The target is a CFEM domain-containing protein from leotiomyceta, possibly a single domain of it.

Target sequence: MKFSTTMIAIAAAGLASAQLPNVPRCSINCFVSALTSDGCSQLLDFKCHCQKPELVTTITPCVEAACGYNDRVSVSNIVVAQCSSAGHPIDIPPVATKA

Starting antibody Fv, numbered sequentially along each chain: VH: QVQLQESGPGLVKPSETLSLTCTVSGGSLSSLLVSWGWIRQPPGKGLEWIGSILLPRFTEYNPSLKSRVTISVDTSKNQFSLKMNSMTAADTAVYYCARASLVVSDDDYALTSFSSDYWGQGTLVTVSS VL: QSALTQPPSVSGAPGQRVAISCTGSSASSGGNPLVHWYQQLPRTAPKLLIYGNSKRPSGVPDRFSGSQSGTSASLVITGLQPEDEADYFCQSSGNLSLPLVFGTGTKVTVL

The predicted pose of the binder on its target:
Amino acid sequence: MKFSTTMIAIAAAGLASAQLPNVPRCSINCFVSALTSDGCSQLLDFKCHCQKPELVTTITPCVEAACGYNDRVSVSNIVVAQCSSAGHPIDIPPVATKA
Amino acid sequence: QVQLQESGPGLVKPSETLSLTCTVSGGSLSSLLVSWGWIRQPPGKGLEWIGSILLPRFTEYNPSLKSRVTISVDTSKNQFSLKMNSMTAADTAVYYCARASLVVSDDDYALTSFSSDYWGQGTLVTVSS
Amino acid sequence: QSALTQPPSVSGAPGQRVAISCTGSSASSGGNPLVHWYQQLPRTAPKLLIYGNSKRPSGVPDRFSGSQSGTSASLVITGLQPEDEADYFCQSSGNLSLPLVFGTGTKVTVL
């Protein structure tokens, strides 16, 4: 019976696509704050989040306060990739080049 | 401490709607980084996640049940509820409400995972004519 | 349904060690390698036993321990006691993901 592989893969892919990749530990609260405060109805709905200015305007100052340079670059790359995958690419200002 | 208590009917007729309420005491539904959920266990079987809500509005449901399940919240009563339509004998189970907290790993690039740290005592719902 | 596989049963004599495996906790199964364990005594609700792979909530004896390696997690009970006779479930979720993924459950019998 092949339906189990296809149906499980669709459900697992849906659940997997509704996950955030590993993020710097310093940024966890920044993501929670940004994703819960922008009016989107699903916590990991990046199709919605990536259309909200709150995603960048909340996350950026939070990671600047909580994370070092390399981790801020990682957060920026993760957000850009998530929004590109969601079909709503965004621009994020460059992170300062010094760690 | 946080305590959860299920309430609702123990017997539901086939095709009817199950309605259960979970009353939370010793803590607020509006706590950050916690979700509130329903889990069921058919007699002698394992645990099946039904759905969860992270306030104020983030709901997720088990895809196999999604078409007939709704979770709602009444913050003024510190309660959340389960409505499940079109009940059948296969839905006979003990129904639990639970709080889940976000656990964060110690690594520099952290994993997170929800853990159900408080459970109600469970209520048996039998679907029978 | 459940994406995490556990043995259906394990048994041991009092004082012995038993181990319960939990496999399939990858992101493709709806969870991740950060695994939690529940003890369900007969006719009671599950209770959190181990969280974050290896951490014990207050009140859980240190004869219960957890670990994770690769795609598998393990719960170990040392010094097995009659009151440990229960069902044990593993569980995970994805990062910031509300859906919970439970294991198939293991009955521990004390001989």

All structures and effects on binding described here were computed, and none was measured experimentally.

The first step paired heavy Ser105Arg with light Ser28Leu. Ser105 had hydrogen-bonded through its backbone to target Arg25, while Ser28 had no consistent contact. The variant was a poorer predicted binder, and the starting design remained the parent sequence. It could not be placed reliably on the target. A new positive charge near Arg25 may have been unfavorable, but neither replacement was tested alone.

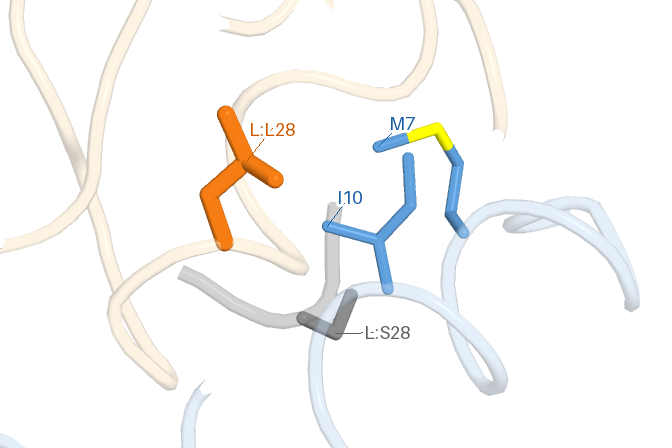
Light Ser28Leu with target Met7 and Ile10; in close-ups the old side chain is gray, the new one orange and the target's residues blue. Only one of the repeated predictions is pictured each time, with dashes for its possible hydrogen bonds; only those that persist from model to model count as bonds in the text.

Heavy Glu60His changed a CDR-H2 residue that only grazed target Gln42. This gave a poorer predicted binder with an uncertain binding position, and Glu60 was retained. So faint a contact did not explain the loss.

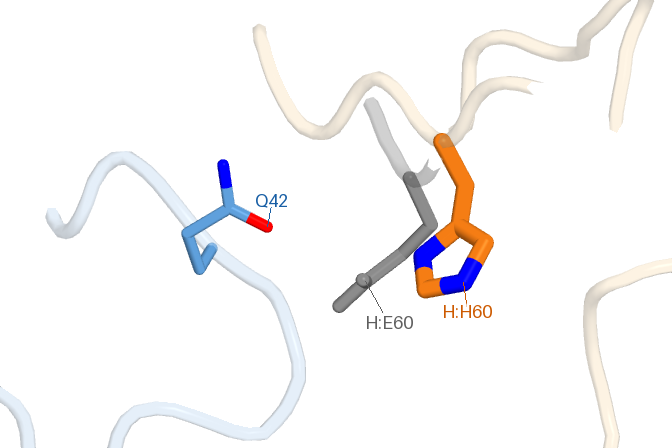
Heavy Glu60His beside target Gln42.

The next step combined heavy Ala110Trp with light Asn95Glu. Ala110, in CDR-H3, had shared a backbone hydrogen bond with target Val23 and rested against Arg25. Asn95, in CDR-L3, had lain against target Leu20 and hydrogen-bonded to its backbone and to Asn22. The result was a much poorer predicted binder and was discarded. No dependable complex emerged. Tryptophan may have been too large where two backbones met, and glutamate lacks asparagine's hydrogen-bond donor, so either could have been responsible.

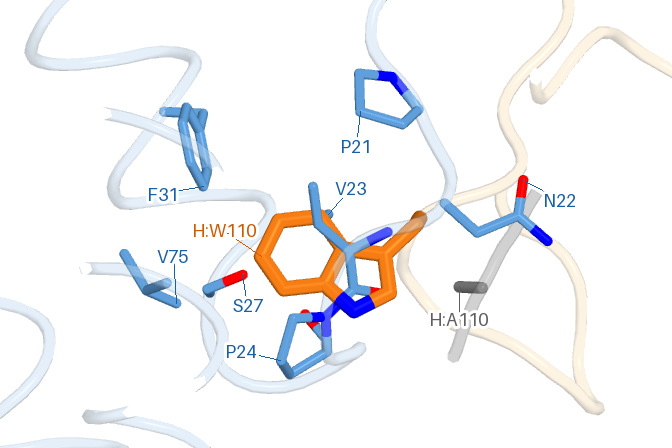
Heavy Ala110Trp, laid onto the parent's pose, near target Pro21, Asn22, Val23, Pro24 and Phe31.

Heavy Phe58Lys came with light Asn95Ala. The CDR-H2 phenylalanine had covered target Thr36, Ser41, Gln42 and Leu43, while Asn95 held the loop around target Leu20. This pair also made a much poorer predicted binder and was dropped. Its placement was unreliable. Trading a broad ring for a flexible, charged chain while removing a hydrogen-bonding amide plausibly weakened two separate parts of the interface.

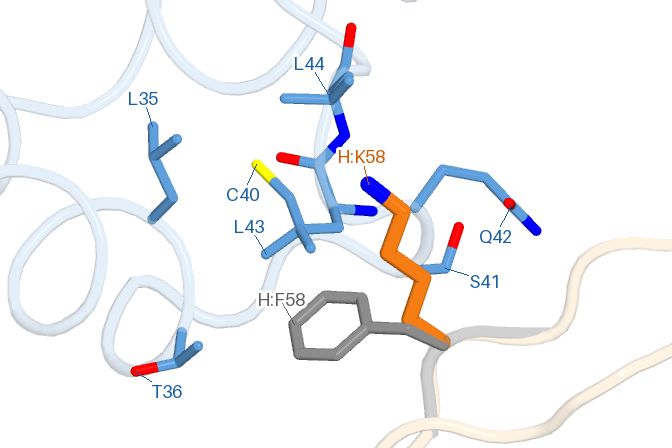
Heavy Phe58Lys, laid onto the parent's pose, with target Thr36, Ser41, Gln42 and Leu43.

Heavy Ser105Thr/Tyr109Asn altered CDR-H3 twice. Ser105 had its backbone bond to target Arg25, and Tyr109 had lain across target Asn22, Val23, Pro24 and Ser74, hydrogen-bonding to the last. A much poorer predicted binder resulted, leaving the parent sequence unchanged. The new contacts could not be established. Asparagine offers far less surface than an aromatic ring, a plausible cause, although the branched threonine may also have disturbed the loop.

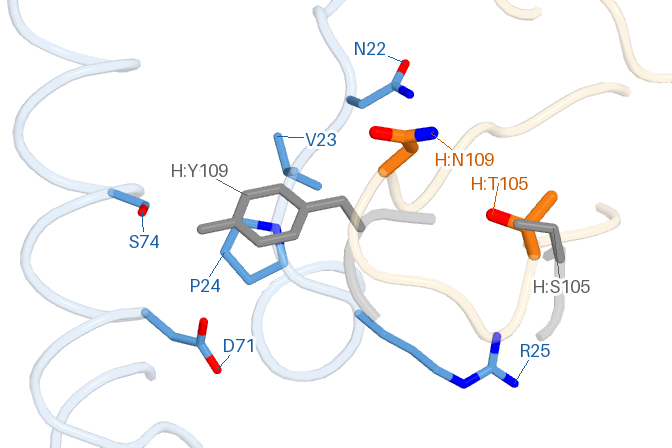
Heavy Ser105Thr/Tyr109Asn, laid onto the parent's pose, with target Asn22, Val23, Pro24, Arg25 and Ser74.

Heavy Thr112Leu replaced a CDR-H3 residue that sat against Ile28 on a target helix. The leucine variant was a poorer predicted binder and was not kept. It had no well-defined position on the target. Although leucine suits isoleucine chemically, the space may have favored the shorter threonine, or the loop may have needed its hydroxyl.

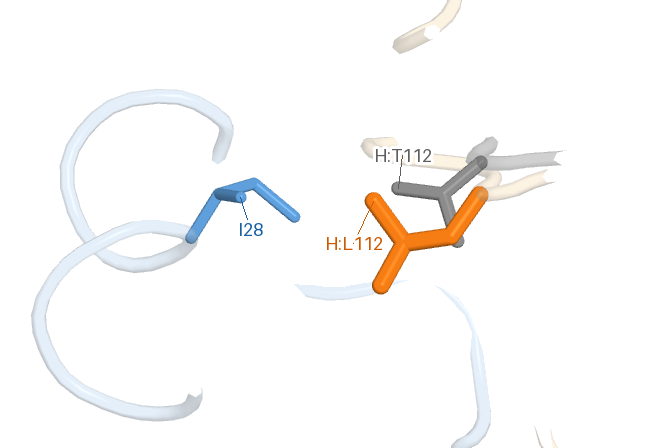
Heavy Thr112Leu, laid onto the parent's pose, beside target Ile28.

Heavy Leu33Met was tried with light Gly30Phe. Leu33, in CDR-H1, had leaned on target Val32, and Gly30, in CDR-L1, had no regular partner. The variant was a comparable predicted binder, so the parent sequence stayed. The pose shifted, with Met33 still against Val32 and Phe30 just brushing target Gln19. One nonpolar contact had apparently substituted for another, while the added ring found little to cover.

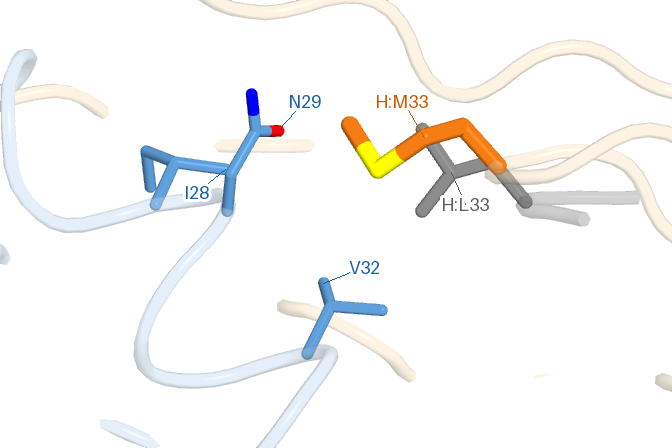
Heavy Leu33Met with target Ile28, Asn29 and Val32.

The following step introduced heavy Ser105Lys and light Gly94Lys. Ser105 bonded through its backbone to target Arg25, and Gly94 lightly touched target Gln19. The double lysine variant was a poorer predicted binder and was set aside. Its binding position was unresolved. Repulsion from Arg25 or lost glycine flexibility in CDR-L3 might have contributed. All three variants at heavy position 105 had enlarged the serine and lost ground, but each carried a second replacement.

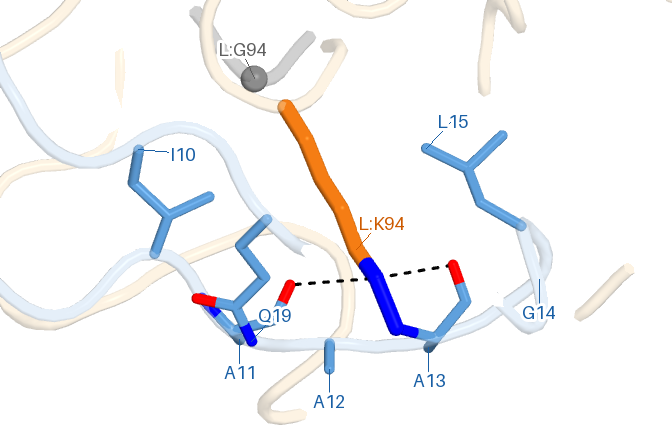
Light Gly94Lys with target Ile10 through Leu15 and Gln19.

Light Leu96Trp changed a CDR-L3 residue in contact with target Val32. It produced neither a better nor a poorer predicted binder and was not carried forward. Tryptophan spread across target Leu20, Ile28, Phe31, Val32 and Leu44, but neighboring light Asn95 lost its side-by-side contact with Leu20 and its hydrogen bond to Asn22. The wider hydrophobic coverage seemed to be offset by that disturbance.

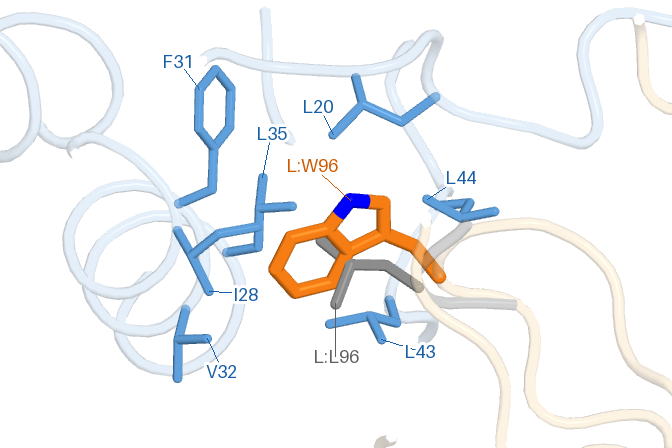
Light Leu96Trp among target Leu20, Ile28, Phe31, Val32 and Leu44.

In heavy Leu32Pro/Tyr109Phe, the outgoing leucine had only skimmed target Val32, while the tyrosine had covered target Asn22, Val23, Pro24 and Ser74 and hydrogen-bonded to Ser74. This was a better predicted binder and became the parent sequence. Phe109 kept the same neighbors without the hydrogen bond, and Pro32 made no lasting contact. The ring therefore appeared to matter more than its hydroxyl. Proline may have stiffened CDR-H1, but the gain could not be assigned to either replacement.

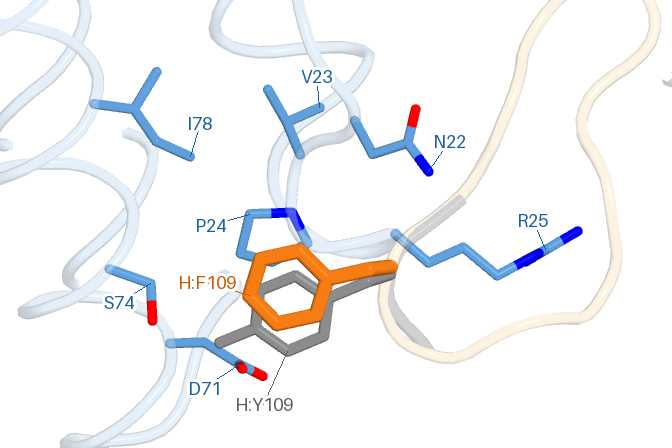
Heavy Tyr109Phe with target Asn22, Val23, Pro24, Ser74 and Ile78.

Light Ser97Leu involved a CDR-L3 residue in marginal contact with target Leu44. Against the new parent sequence it was a much poorer predicted binder, and serine stayed. No trustworthy pose was obtained. The old contact did not account for so large a loss; perhaps leucine crowded the interface or reshaped the loop carrying Asn95 and Leu96.

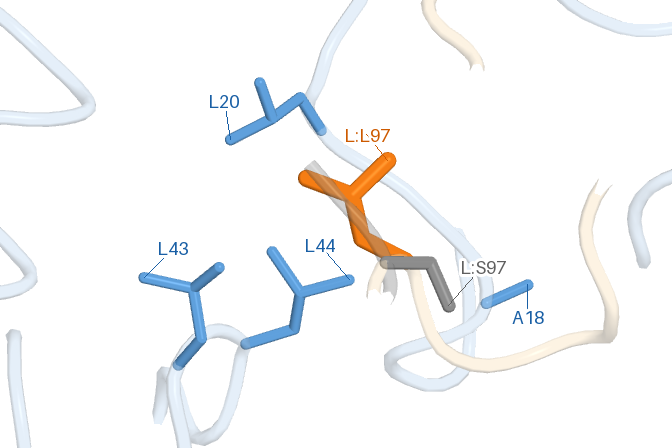
Light Ser97Leu with target Ala18, Leu20, Leu43 and Leu44.

Heavy Leu111Gln replaced a CDR-H3 side chain that had rested on target Asn22. The variant was a much better predicted binder and was adopted as the parent sequence. Gln111 itself hardly reached Asn22, but light Asn95 gained a hydrogen bond to the backbone of target Pro21. The benefit may have been indirect, with a polar residue in place of leucine letting this target loop settle against the light chain.

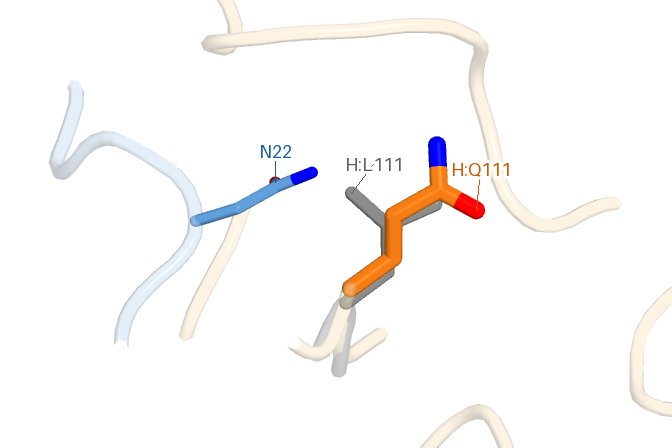
Heavy Leu111Gln beside target Asn22.

Light Asn95Ser then addressed the asparagine alone. It had been lying against target Leu20 and hydrogen-bonding to Asn22 and to the backbones of Leu20 and Pro21. Serine made a poorer predicted binder, so Asn95 remained. Ser95 still touched Leu20 and bonded through its own backbone to Gln19 and Leu20, and heavy Leu54 gained contact with target Leu43, but the bonds to Pro21 and Asn22 were gone. The amide's reach and ability to both donate and accept hydrogen bonds probably mattered, consistent with the earlier glutamate and alanine variants.

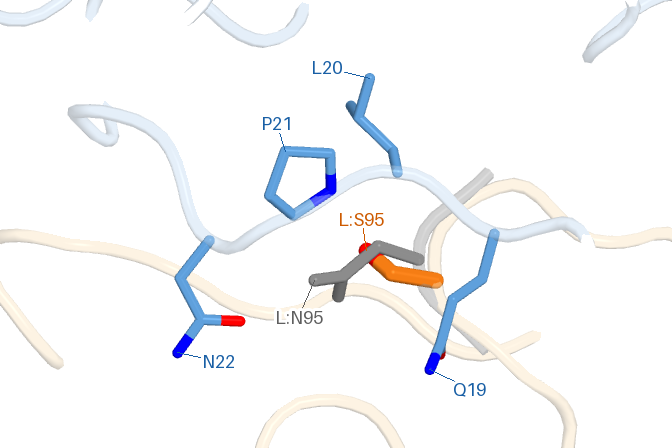
Light Asn95Ser with target Gln19, Leu20, Pro21 and Asn22.

Heavy Leu33Tyr returned to the CDR-H1 leucine lying against target Val32. This yielded a better predicted binder, which took over as the parent sequence. Tyr33 preserved the Val32 contact and added a hydrogen bond to target Asn29; the pose shifted, and heavy Pro32 now met Val32 too. Tyrosine likely suited this helix by offering a ring to the valine and a hydroxyl to the asparagine one turn away, a bond that neither leucine nor methionine had made.

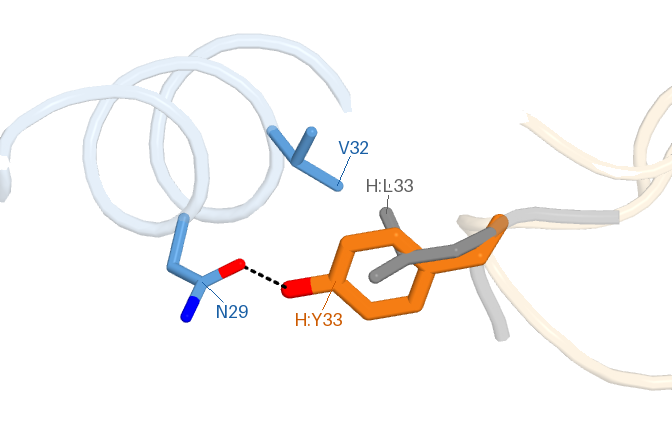
Heavy Leu33Tyr with target Asn29 and Val32.

Heavy Asp108Glu lengthened a CDR-H3 residue whose backbone was hydrogen-bonded to that of target Arg25. It was about as good a predicted binder as the parent sequence, which was retained. The backbone bond survived a shift in pose, and the longer acid came close to the like charge of target Asp71. The extra reach apparently offered nothing useful, though any repulsion carried no clear cost.

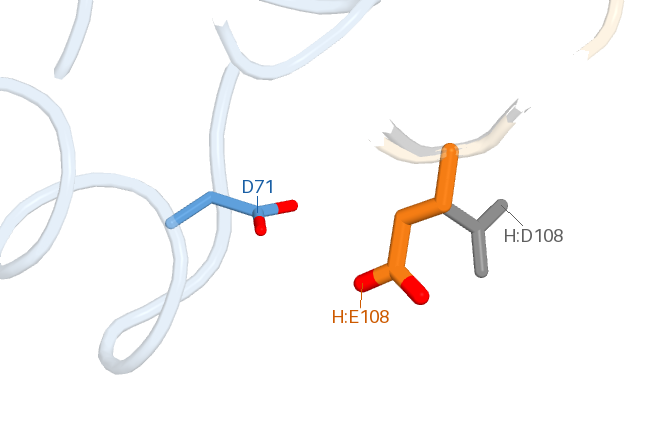
Heavy Asp108Glu near target Asp71.

Light Ser28Asn revisited a CDR-L1 position without a consistent target partner. The outcome was an equivalent predicted binder, and the replacement was not adopted. In a shifted pose, Asn28 made glancing contact with target Gln19 and Asn22, probably too little to matter.

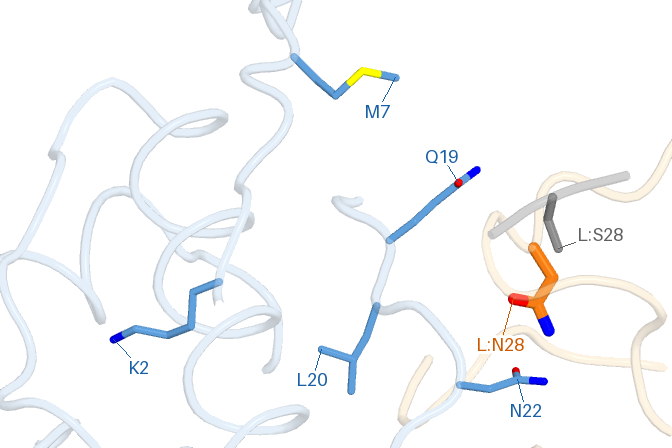
Light Ser28Asn with target Gln19, Leu20 and Asn22.

Light Ser29Gly/Ser92Asn changed serines in CDR-L1 and CDR-L3, neither of which regularly touched the target. The pair gave a similar predicted binder and left the parent sequence in place. The pose moved, Gly29 just reached target Pro21, and Asn92 still had no steady partner. Both positions seemed peripheral to binding.

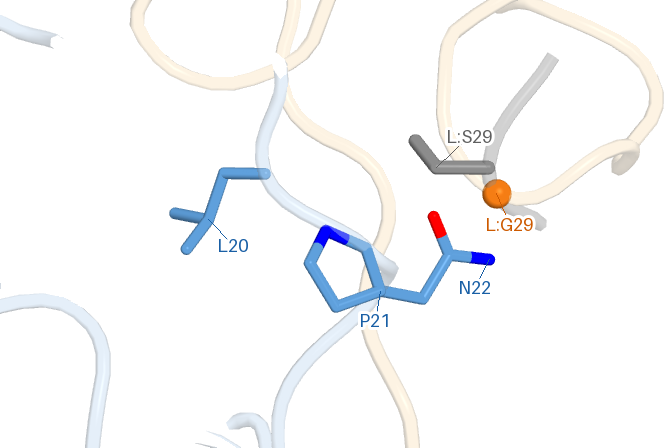
Light Ser29Gly with target Leu20, Pro21 and Asn22.

Heavy Arg57Thr replaced a CDR-H2 arginine that had brushed target Gly39, Cys40 and Ser41. The variant was no better or poorer a predicted binder and was not taken up. With the pose shifted, Thr57 kept only a faint contact with Ser41. The long, charged side chain had apparently contributed little.

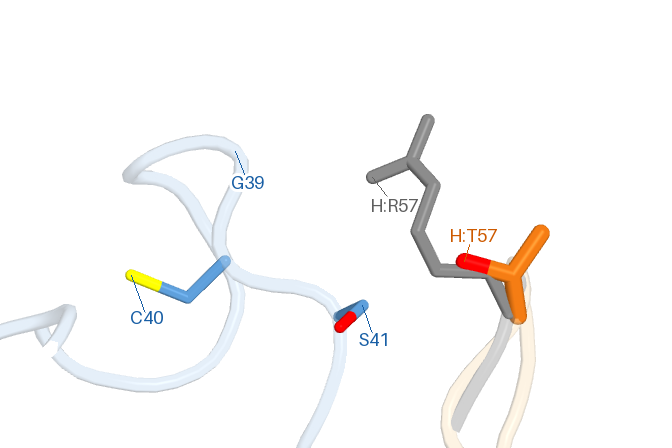
Heavy Arg57Thr with target Gly39, Cys40 and Ser41.

The best design overall carried heavy Leu32Pro/Leu33Tyr/Tyr109Phe/Leu111Gln and the original light chain. It was a much better predicted binder than the starting design, with a confidently modelled interface.

Its sequence: VH: QVQLQESGPGLVKPSETLSLTCTVSGGSLSSPYVSWGWIRQPPGKGLEWIGSILLPRFTEYNPSLKSRVTISVDTSKNQFSLKMNSMTAADTAVYYCARASLVVSDDDFAQTSFSSDYWGQGTLVTVSS VL: QSALTQPPSVSGAPGQRVAISCTGSSASSGGNPLVHWYQQLPRTAPKLLIYGNSKRPSGVPDRFSGSQSGTSASLVITGLQPEDEADYFCQSSGNLSLPLVFGTGTKVTVL

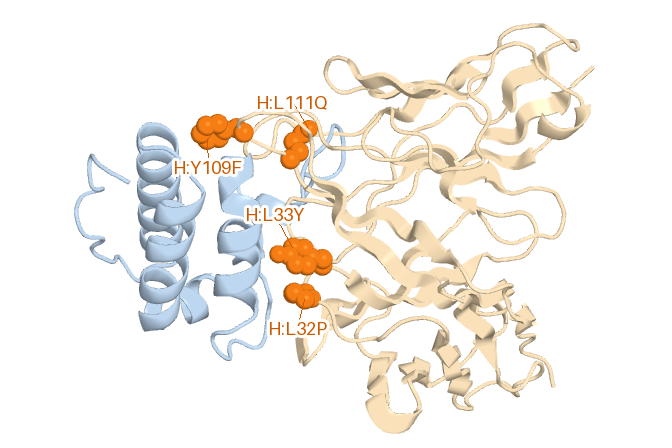
The whole final complex, with the target pale blue, the binder pale orange and side chains that differ from the start as orange spheres.

The predictions favored a binder that held the target's Leu20 to Pro24 loop together with the adjoining helix. Along that loop, they favored an amide at light Asn95 for hydrogen bonds, an aromatic ring at heavy Phe109, and polar glutamine over leucine at heavy 111. Heavy Ser105, Asp108 and Ala110 supplied backbone bonds to target Val23 and Arg25, and light Gly30 supplied one to Asn22. On the helix, compact heavy Val104 and Thr112 met target Ile28, while heavy Pro32, heavy Tyr33 and light Leu96 surrounded Val32, with the tyrosine also bonding to Asn29. The ring of heavy Phe58 covered target Thr36 and Ser41 to Leu43.

The predictions argued against leucine at heavy 112 or light 97, histidine at heavy 60, and serine at light 95. Less directly, since these came in paired replacements, they argued against enlarging heavy 105 or 110, putting lysine at light 94, and removing the rings at heavy 58 and 109. More contact was not enough by itself: the predictions favored added bulk where it brought a fitting partner and left the neighboring hydrogen bonds intact.